# Side-chain swaps in a nanobody against Hfq

The target is Hfq, an RNA-binding protein, from a Bacillota bacterium. The site spans a helix near its N-terminus, a later strand and neighboring loops. All structures here are computed, and every effect on binding is a prediction drawn from them rather than a measurement.

Target sequence: MNKLTQNLQDRFLDLLRSQNIAVTVYLLNGYQIKGVITGFDSFTIVVSDGTREDLIYKHAISTITPSRFVNFIPTKEKGENAESG

Starting nanobody: QVQLVESGGGLVQAGGSLRLSCAASGRTSSIILMGWFRQAPGKEREIVGAITWDGSDTYYADSVRGRVTISRDYAQNTVYLQMNSLKPEDTAVYYCAAFGNVIFFGGFRPKFFQYWGQGTQVTVSS

The two are predicted to dock like this:
């Protein structure tokens, strides 16, 4: 697992969680879990449909598909805090 | 739908440099990551490097580390692959590729990329 892949996954997961976007999680065994991501760490994610929460190990996941278009590229905040001399 | 068009391939002497371009058009806001792959005759298509669509992160395969740089031109929706110190083993068809609106788990496998250019030949003579 390379660093970019880990960072990309974390950024995408955090975006889906923070914007409360419904997702479908496709597991390697063919099972599907639908809901919103309420949390995650290095090894797991938590998906809730409002009545139950499922803890899912990342190594059991094939793909995660959001229910709607996700604007992954936010306007990059410019850190122009340098003093004007 | 996203369309990708590579350009900049050609014949170059060993030790030389070449810059490939990949222009993206269509629903480019759906793109999460753009990558460069290459395929030499008789070999599997392999990742060369990748850049997140917002330009915040890059990846380079070990085989090209220190010799390539990936950058993006936001105004033209274009990604560049600058290749330096080229070697005959860099001879291959180079493809740009992209994916978006999905997270996959695993490495950069060609089957996870949804959009592909037609490829551009790079030939490095000794």
């Amino acid at each position: 697992m390379n660093k970019l892949t880990q960072n990309l996954q974390d950024r995408f997961l955090d975006l889906l969680r923070s914007q409360n976007i419904a997702v479908t999680v496709y597991l390697l065994n063919g099972y599907q879990i639908k809901g919103v991501i309420t949390g995650f760490d290095s090894f797991t994610i938590v998906v809730s449909d409002g009545t139950r929460e499922d803890l899912i190990y990342k190594h059991a996941i094939s793909t995660i598909t959001p229910s709607r278009f996700v604007n992954f590229i936010p306007t990059k905040e410019k850190g122009e805090n340098a003093e004007s001399g | 739908q996203v369309q990708l068009v590579e350009s900049g391939g050609g014949l170059v002497q060993a030790g030389g440099s070449l810059r490939l371009s990949c222009a993206a058009s269509g629903r480019t806001s759906s793109i999460i990551l753009m990558g460069w792959f290459r395929q030499a005759p008789g070999k599997e298509r392999e990742i060369v490097g990748a850049i997140t669509w917002d330009g915040s992160d890059t990846y380079y395969a070990d085989s090209v580390r220190g010799r390539v740089t990936i950058s993006r031109d936001y105004a033209q929706n274009t990604v560049y692959l600058q290749m330096n110190s080229l070697k005959p083993e860099d001879t291959a068809v180079y493809y740009c590729a992209a994916f978006g609106n999905v997270i996959f788990f695993g490495g950069f496998r060609p089957k996870f990329f949804q959009y592909w250019g037609q490829g551009t030949q790079v030939t490095v003579s000794s």

Numbering runs sequentially along each chain, not by an antibody scheme. Every swap is in the binder, and each mutant is built from and compared with the best design so far.

## Ile32 to Thr, Val102 to Arg

Is this mutant a tighter or a looser binder than the starting design?

Result: Much tighter, by prediction, so both swaps carry forward. In CDR1, Ile32 lies against target Leu8, Phe12 and Phe72; the smaller, more polar Thr trades Phe12 for Ile73. In CDR3, Val102 rests on target Thr63, whereas the long Arg grazes Phe12, Ile64, Thr65 and Pro66. These modest shifts don't explain so large a gain, and neither swap can be credited alone.

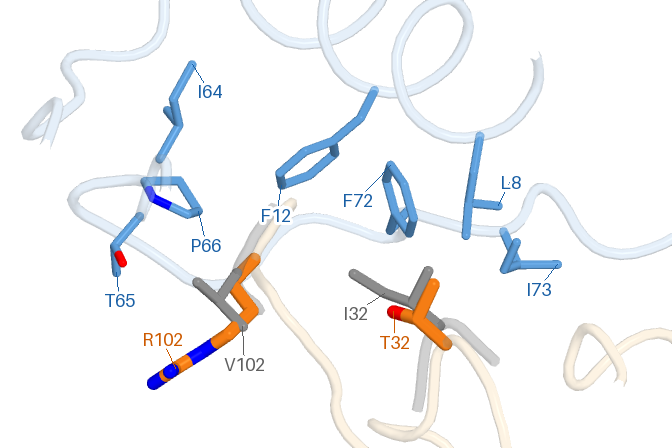
Ile32 to Thr and Val102 to Arg near target Leu8, Phe12, Ile64 to Pro66, Phe72 and Ile73, with old side chains gray, new ones orange and target residues blue. Here and below, any dashes link polar atoms that lie close in one sampled model; some don't hold up in repeat predictions, and the text doesn't count them.

## Ser30 to Tyr

True or false: this mutant and the best design so far bind about equally?

Result: True, as modelled, and Ser30 stays. This CDR1 serine only brushes target Phe69, while Tyr settles against it. Aromatic rings often pair well, but this contact appears to add little.

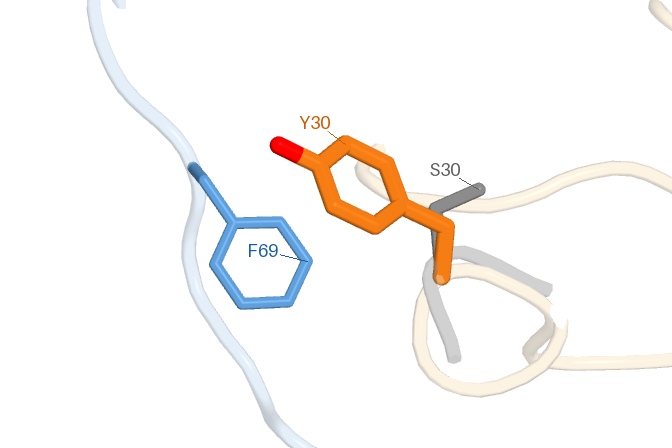
Ser30 to Tyr beside target Phe69.

## Phe99 to Ile

Does this swap affect how the nanobody binds?

Result: It seems to: predicted binding improves, and Ile99 is kept. Phe99, in CDR3, grazes target Leu8, and Ile makes no lasting target contact. Binder Asn101 gains contact with target Phe72, while binder Thr32 loses Leu8. The benefit may be indirect, with a smaller side chain letting the loop settle differently.

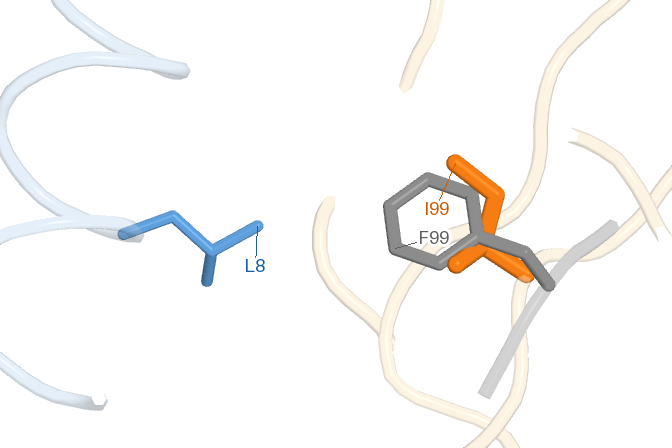
Phe99 to Ile near target Leu8.

## Thr52 to Leu

Does this swap reduce the binder's hold on the target?

Result: No, the computed hold is about the same, so Thr52 stays. In CDR2, Thr touches target Leu4, and the larger, greasier Leu also reaches Asn7 and Leu8. However, binder Thr32 loses target Phe12 and Ile73, and binder Asn101 loses Phe72, which may cancel the gain.

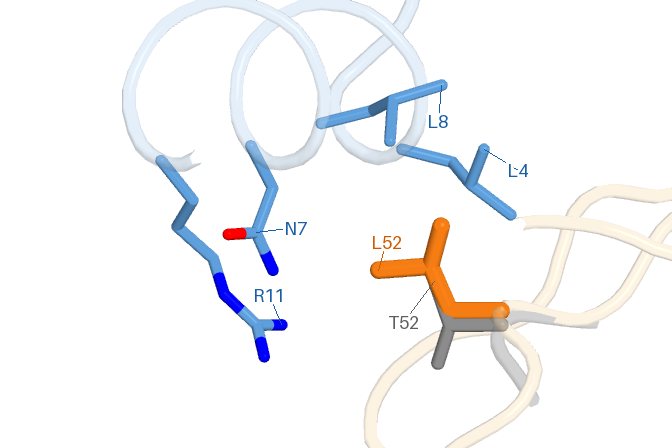
Thr52 to Leu near target Leu4, Asn7, Leu8 and Arg11.

## Leu33 to Val, Asp57 to Pro, Arg102 to Trp

Is this mutant a tighter or a looser binder than the best design so far?

Result: Far looser, by prediction, and it is discarded. Beforehand, Leu33 in CDR1 lies against target Leu4 and Leu8, Asp57 in CDR2 touches Leu4 and hydrogen-bonds to Asn7, and Arg102 skims Phe12, Thr63 to Pro66 and Phe72. The mutant cannot be placed reliably, so its contacts are unknown. Val's shorter reach, Pro's rigid backbone or Trp's bulk could each be responsible.

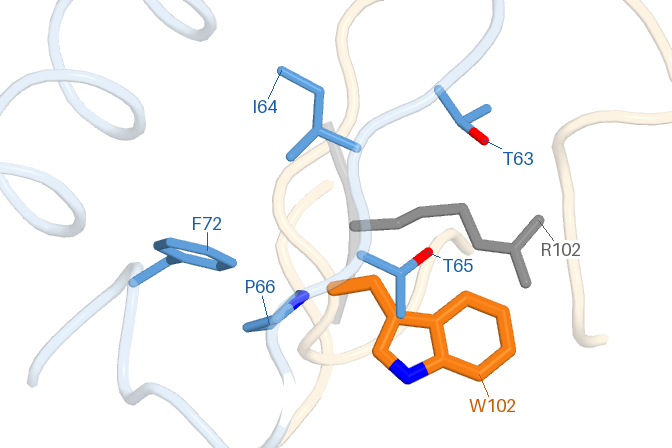
Arg102 to Trp, laid onto the earlier design's pose, near target Thr63 to Pro66 and Phe72.

## Ile99 to Leu

True or false: this swap leaves binding about equal?

Result: True, in the prediction, and Ile99 remains. Leu grazes target Leu8, where Ile has no persistent contact. The two are alike in size and hydrophobicity, and the position seems to accept either.

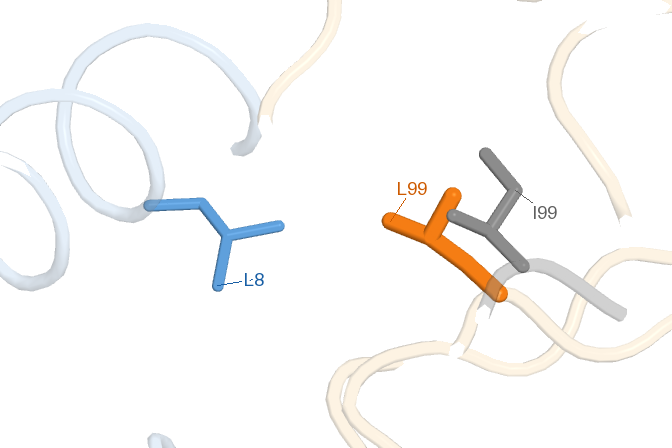
Ile99 to Leu near target Leu8.

## Ser30 to Tyr, Ile99 to Leu

Do these swaps together affect binding?

Result: They don't appear to in the model, and neither is kept. Tyr30 rests on target Phe69, as Ser30 does in the best design so far, and Leu99 again brushes Leu8. Binder Thr32 exchanges target Ile73 for Leu8, apparently an even trade.

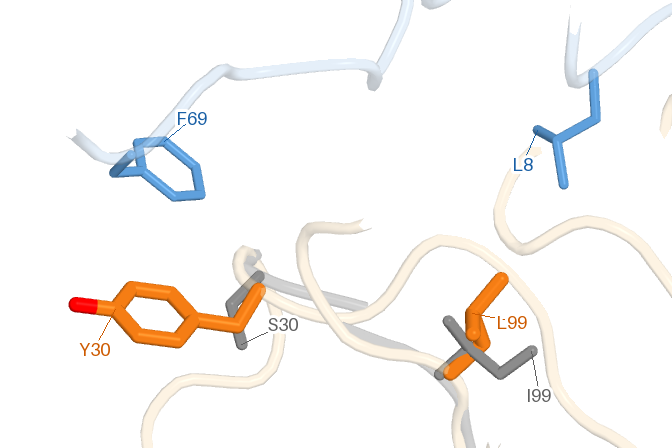
Ser30 to Tyr and Ile99 to Leu with target Phe69 and Leu8.

## Asp57 to Glu, Tyr59 to Leu, Lys111 to Arg

Do these swaps reduce the binder's hold?

Result: Yes, the predicted hold is greatly reduced, and the mutant is dropped. Glu57 preserves Asp's contact with target Leu4 and its hydrogen bond to Asn7. In CDR3, Arg111 grazes target Ser62, as Lys does, and also Leu28. In CDR2, Tyr59 covers target Asn2 and Leu4, but Leu reaches only Leu4.

Binder Leu33, Phe104 and Phe108 also lose target Leu4, Thr5 and Asn2, respectively. Removing the broad Tyr ring may loosen the grip on the target's N-terminus, though that swap is not isolated.

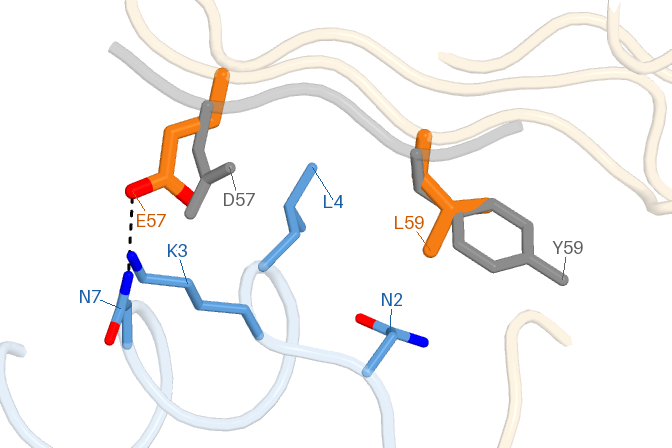
Asp57 to Glu and Tyr59 to Leu near target Asn2, Lys3, Leu4 and Asn7.

## Ser30 to Tyr, with Ile99 in place

Is this mutant a tighter or a looser binder?

Result: Neither; predicted affinity roughly matches the best design so far, which keeps Ser30. Both Ser and Tyr lie against target Phe69, so the ring finds no new partner.

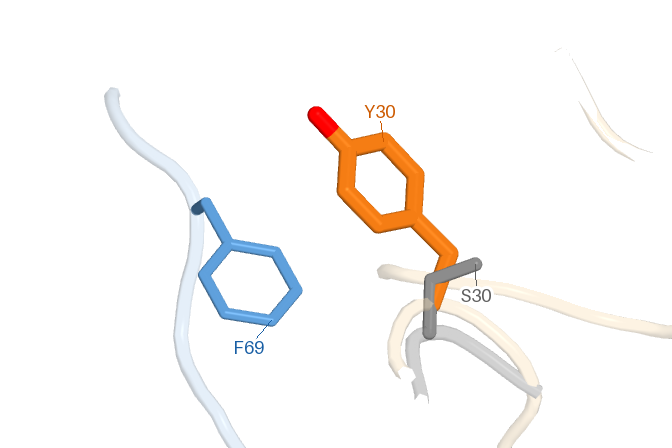
Ser30 to Tyr next to target Phe69.

## Phe105 to Gly

True or false: this mutant and the best design so far bind about equally?

Result: False; the mutant is predicted to bind far worse, and Phe105 stays. This CDR3 ring nestles among target Gln9, Lys58, Ile61 and Ile64, while its backbone hydrogen-bonds to the backbone of Ser62. Gly keeps that bond and adds a backbone bond to Gln9, but loses all the ring's packing.

Binder Phe104 gains target Leu8, yet binder Thr32 loses Phe72 and Ile73, and binder Asp57 loses its bond to Asn7. Backbone bonds apparently cannot replace the hydrophobic bulk, and Gly may also make the loop too flexible.

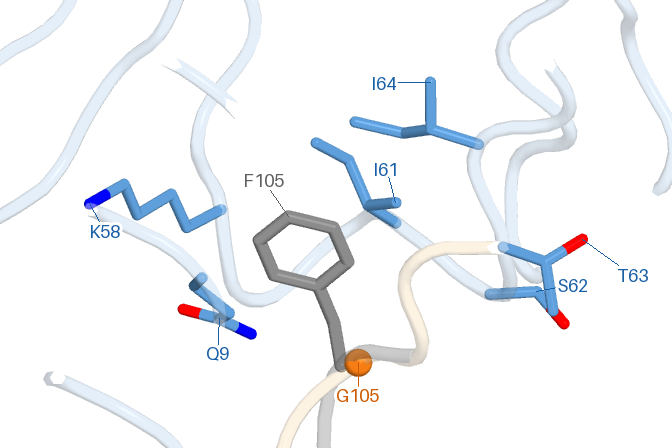
Phe105 to Gly among target Gln9, Lys58 and Ile61 to Ile64.

## Arg102 to Ala, Ile103 to Val

Do these swaps affect binding?

Result: They seem to: computed binding weakens sharply, and both are rejected. Ala102 keeps some of Arg's light contacts but loses target Thr63 and Pro66. Ile103, also in CDR3, reaches target Gln9, Phe12, Leu13, Leu16 and Ile64. Val retains the backbone hydrogen bond with Ile64, but its side chain meets only Gln9 and Phe12. An underfilled hydrophobic pocket is a plausible cause, although losing Arg may contribute.

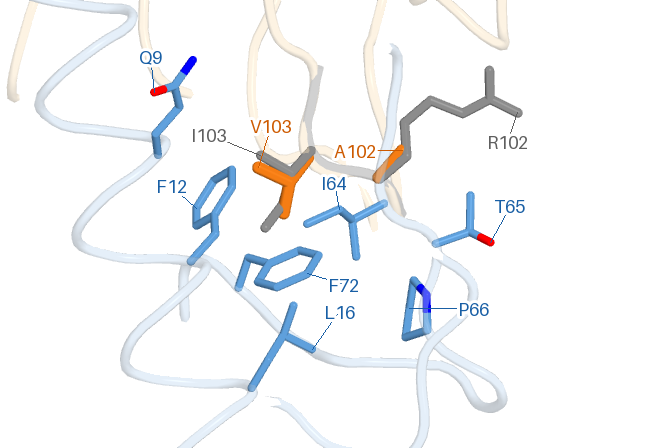
Arg102 to Ala and Ile103 to Val near target Gln9, Phe12, Leu16, Ile64 to Pro66 and Phe72.

## Thr52 to Leu, Asp57 to Glu, Ile99 to Leu

Do these swaps reduce the binder's hold?

Result: No, the modelled hold becomes firmer, and all three carry forward. Leu52 adds target Asn7 and Leu8 to Thr's contact with Leu4. Glu57 lies against Leu4 and Asn7 without Asp's hydrogen bond, and Leu99 brushes Leu8.

Binder Ser56 gains a hydrogen bond to target Arg11, and binder Ile103 and Phe104 both gain Leu8. Meanwhile, binder Thr32, Leu33 and Asn101 lose target Ile73, Leu4 and Phe72, respectively. Leu52 and Leu99 are each neutral alone, and Glu57 is never tested alone, so a better joint fit along the helix is only an inference.

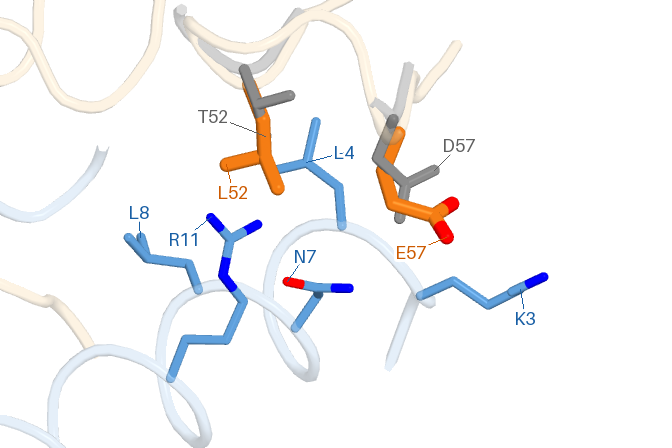
Thr52 to Leu and Asp57 to Glu near target Lys3, Leu4, Asn7, Leu8 and Arg11.

## Leu52 to Ile, Asp54 to Asn, Asn101 to Pro

Is this mutant a tighter or a looser binder?

Result: It is expected to be far looser, and is set aside. Before the swaps, Leu52 covers target Leu4, Asn7 and Leu8, while Asp54 in CDR2 forms a salt bridge with Arg11 and touches Ile73. Asn101 in CDR3 sits against target Phe12, Pro66, Phe69 and Val70, hydrogen-bonding to Val70's backbone.

No dependable pose emerges for the mutant. Ile changes the branching, Asn removes the salt bridge's negative charge, and Pro cannot donate a hydrogen bond; any of these could matter.

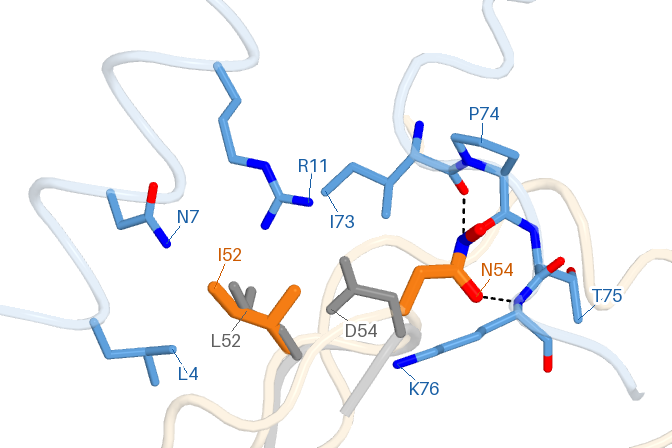
Leu52 to Ile and Asp54 to Asn near target Leu4, Asn7, Arg11 and Ile73 to Lys76.

## Leu52 to Ser, Tyr59 to Arg, Asn101 to Leu

True or false: these swaps leave binding about equal?

Result: False; predicted binding is much worse, and none is kept. The mutant's placement is too uncertain to give contacts. Ser is probably too small to replace Leu52 on the target helix, and Arg puts a charge where Tyr59 covers target Asn2 and Leu4. Leu101 is close to Asn in size but lacks its polar amide. The blame cannot be divided.

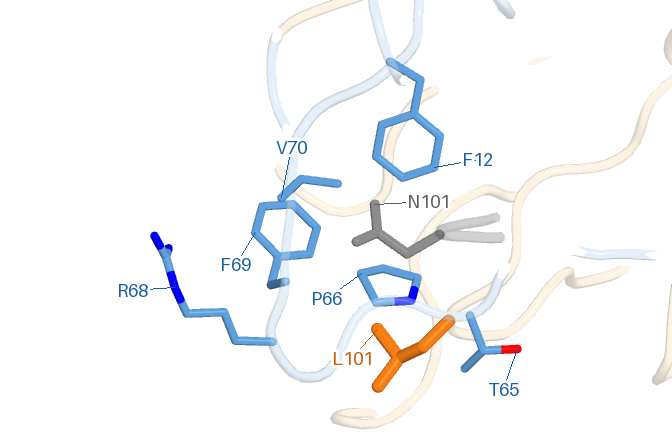
Asn101 to Leu near target Phe12, Thr65, Pro66 and Arg68 to Val70.

## Asp54 to Gln, Leu99 to Phe, Asn101 to His

Do these swaps affect binding?

Result: They seem to: computed binding falls steeply, and the mutant is discarded. Again, no trustworthy pose is found. Gln54 cannot form Asp's salt bridge with target Arg11, Phe99 restores the ring less favored earlier near Leu8, and His101 may fit poorly where Asn bonds to Val70. Every mutant replacing Asn101 fares badly, but each carries other swaps too.

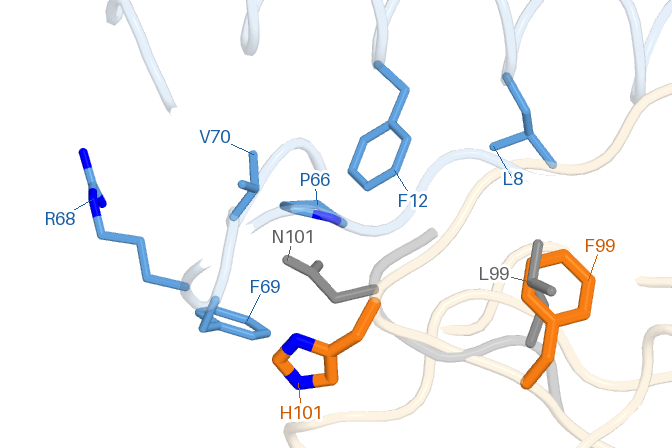
Leu99 to Phe and Asn101 to His near target Leu8, Phe12, Pro66 and Arg68 to Val70.

## Trp53 to Leu

Does this swap reduce the binder's hold?

Result: No, the predicted hold is essentially unaffected, and Trp53 stays. This CDR2 ring rests on target Ile73, which Leu only grazes, while binder Leu33 regains target Leu4. Either the ring contributes little or the regained contact compensates.

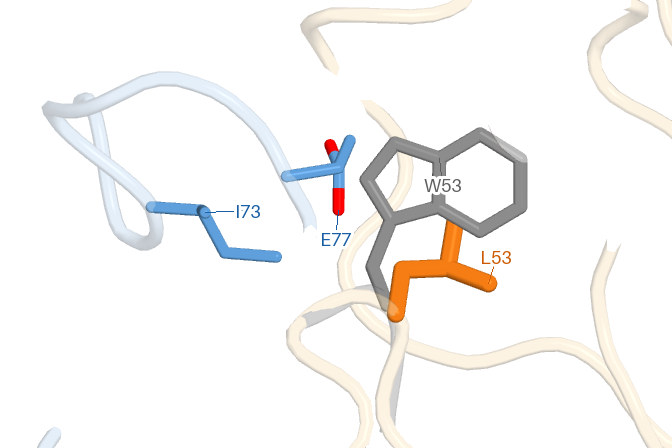
Trp53 to Leu near target Ile73 and Glu77.

## The final design

The best design overall carries Ile32 to Thr, Thr52 to Leu, Asp57 to Glu, Phe99 to Leu and Val102 to Arg. It is predicted to bind far better than the start, with a confidently modelled interface.

Final nanobody: QVQLVESGGGLVQAGGSLRLSCAASGRTSSITLMGWFRQAPGKEREIVGAILWDGSETYYADSVRGRVTISRDYAQNTVYLQMNSLKPEDTAVYYCAALGNRIFFGGFRPKFFQYWGQGTQVTVSS

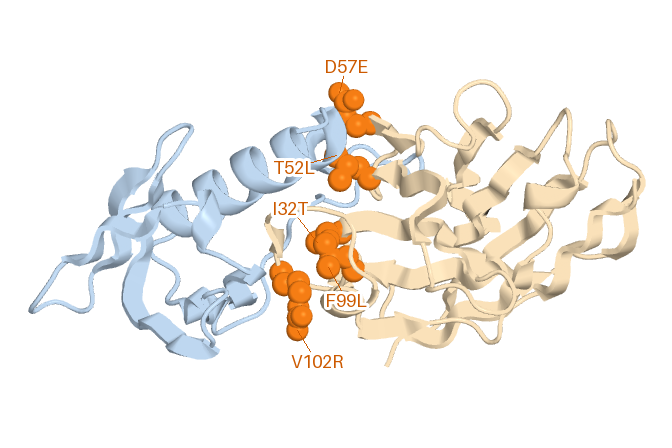
The whole final complex, with the target pale blue, the binder pale orange and side chains that differ from the start as orange spheres.

## What the predictions favor against Hfq

The predictions favor a CDR3 that pairs its backbone with target Ser62 and Ile64 while burying hydrophobic side chains between strand and helix. Binder Phe105 has the clearest support, from a single swap. Binder Ile103, against target Leu8, Phe12, Leu13 and Ile64, probably needs its full length. Binder Phe104 and Phe108 cover the start of the helix, and Phe112 meets target Thr63.

CDR2 appears to want Leu52, Glu57 and aromatic Tyr59 around target Leu4, with acidic Asp54 and polar Ser56 facing target Arg11. Small, polar binder Asn101 suits the backbone of target Val70, and binder Thr32 and Arg102 are favored as a pair. This evidence comes from contacts and combined swaps, so it is less certain.

Binder position 99 does better with a medium aliphatic side chain than with Phe, while Tyr30 and Leu53 make little predicted difference. Avoid stripping the ring from binder position 105, and be wary of shortening Ile103, neutralizing Asp54, or replacing Tyr59, Asn101 or Arg102.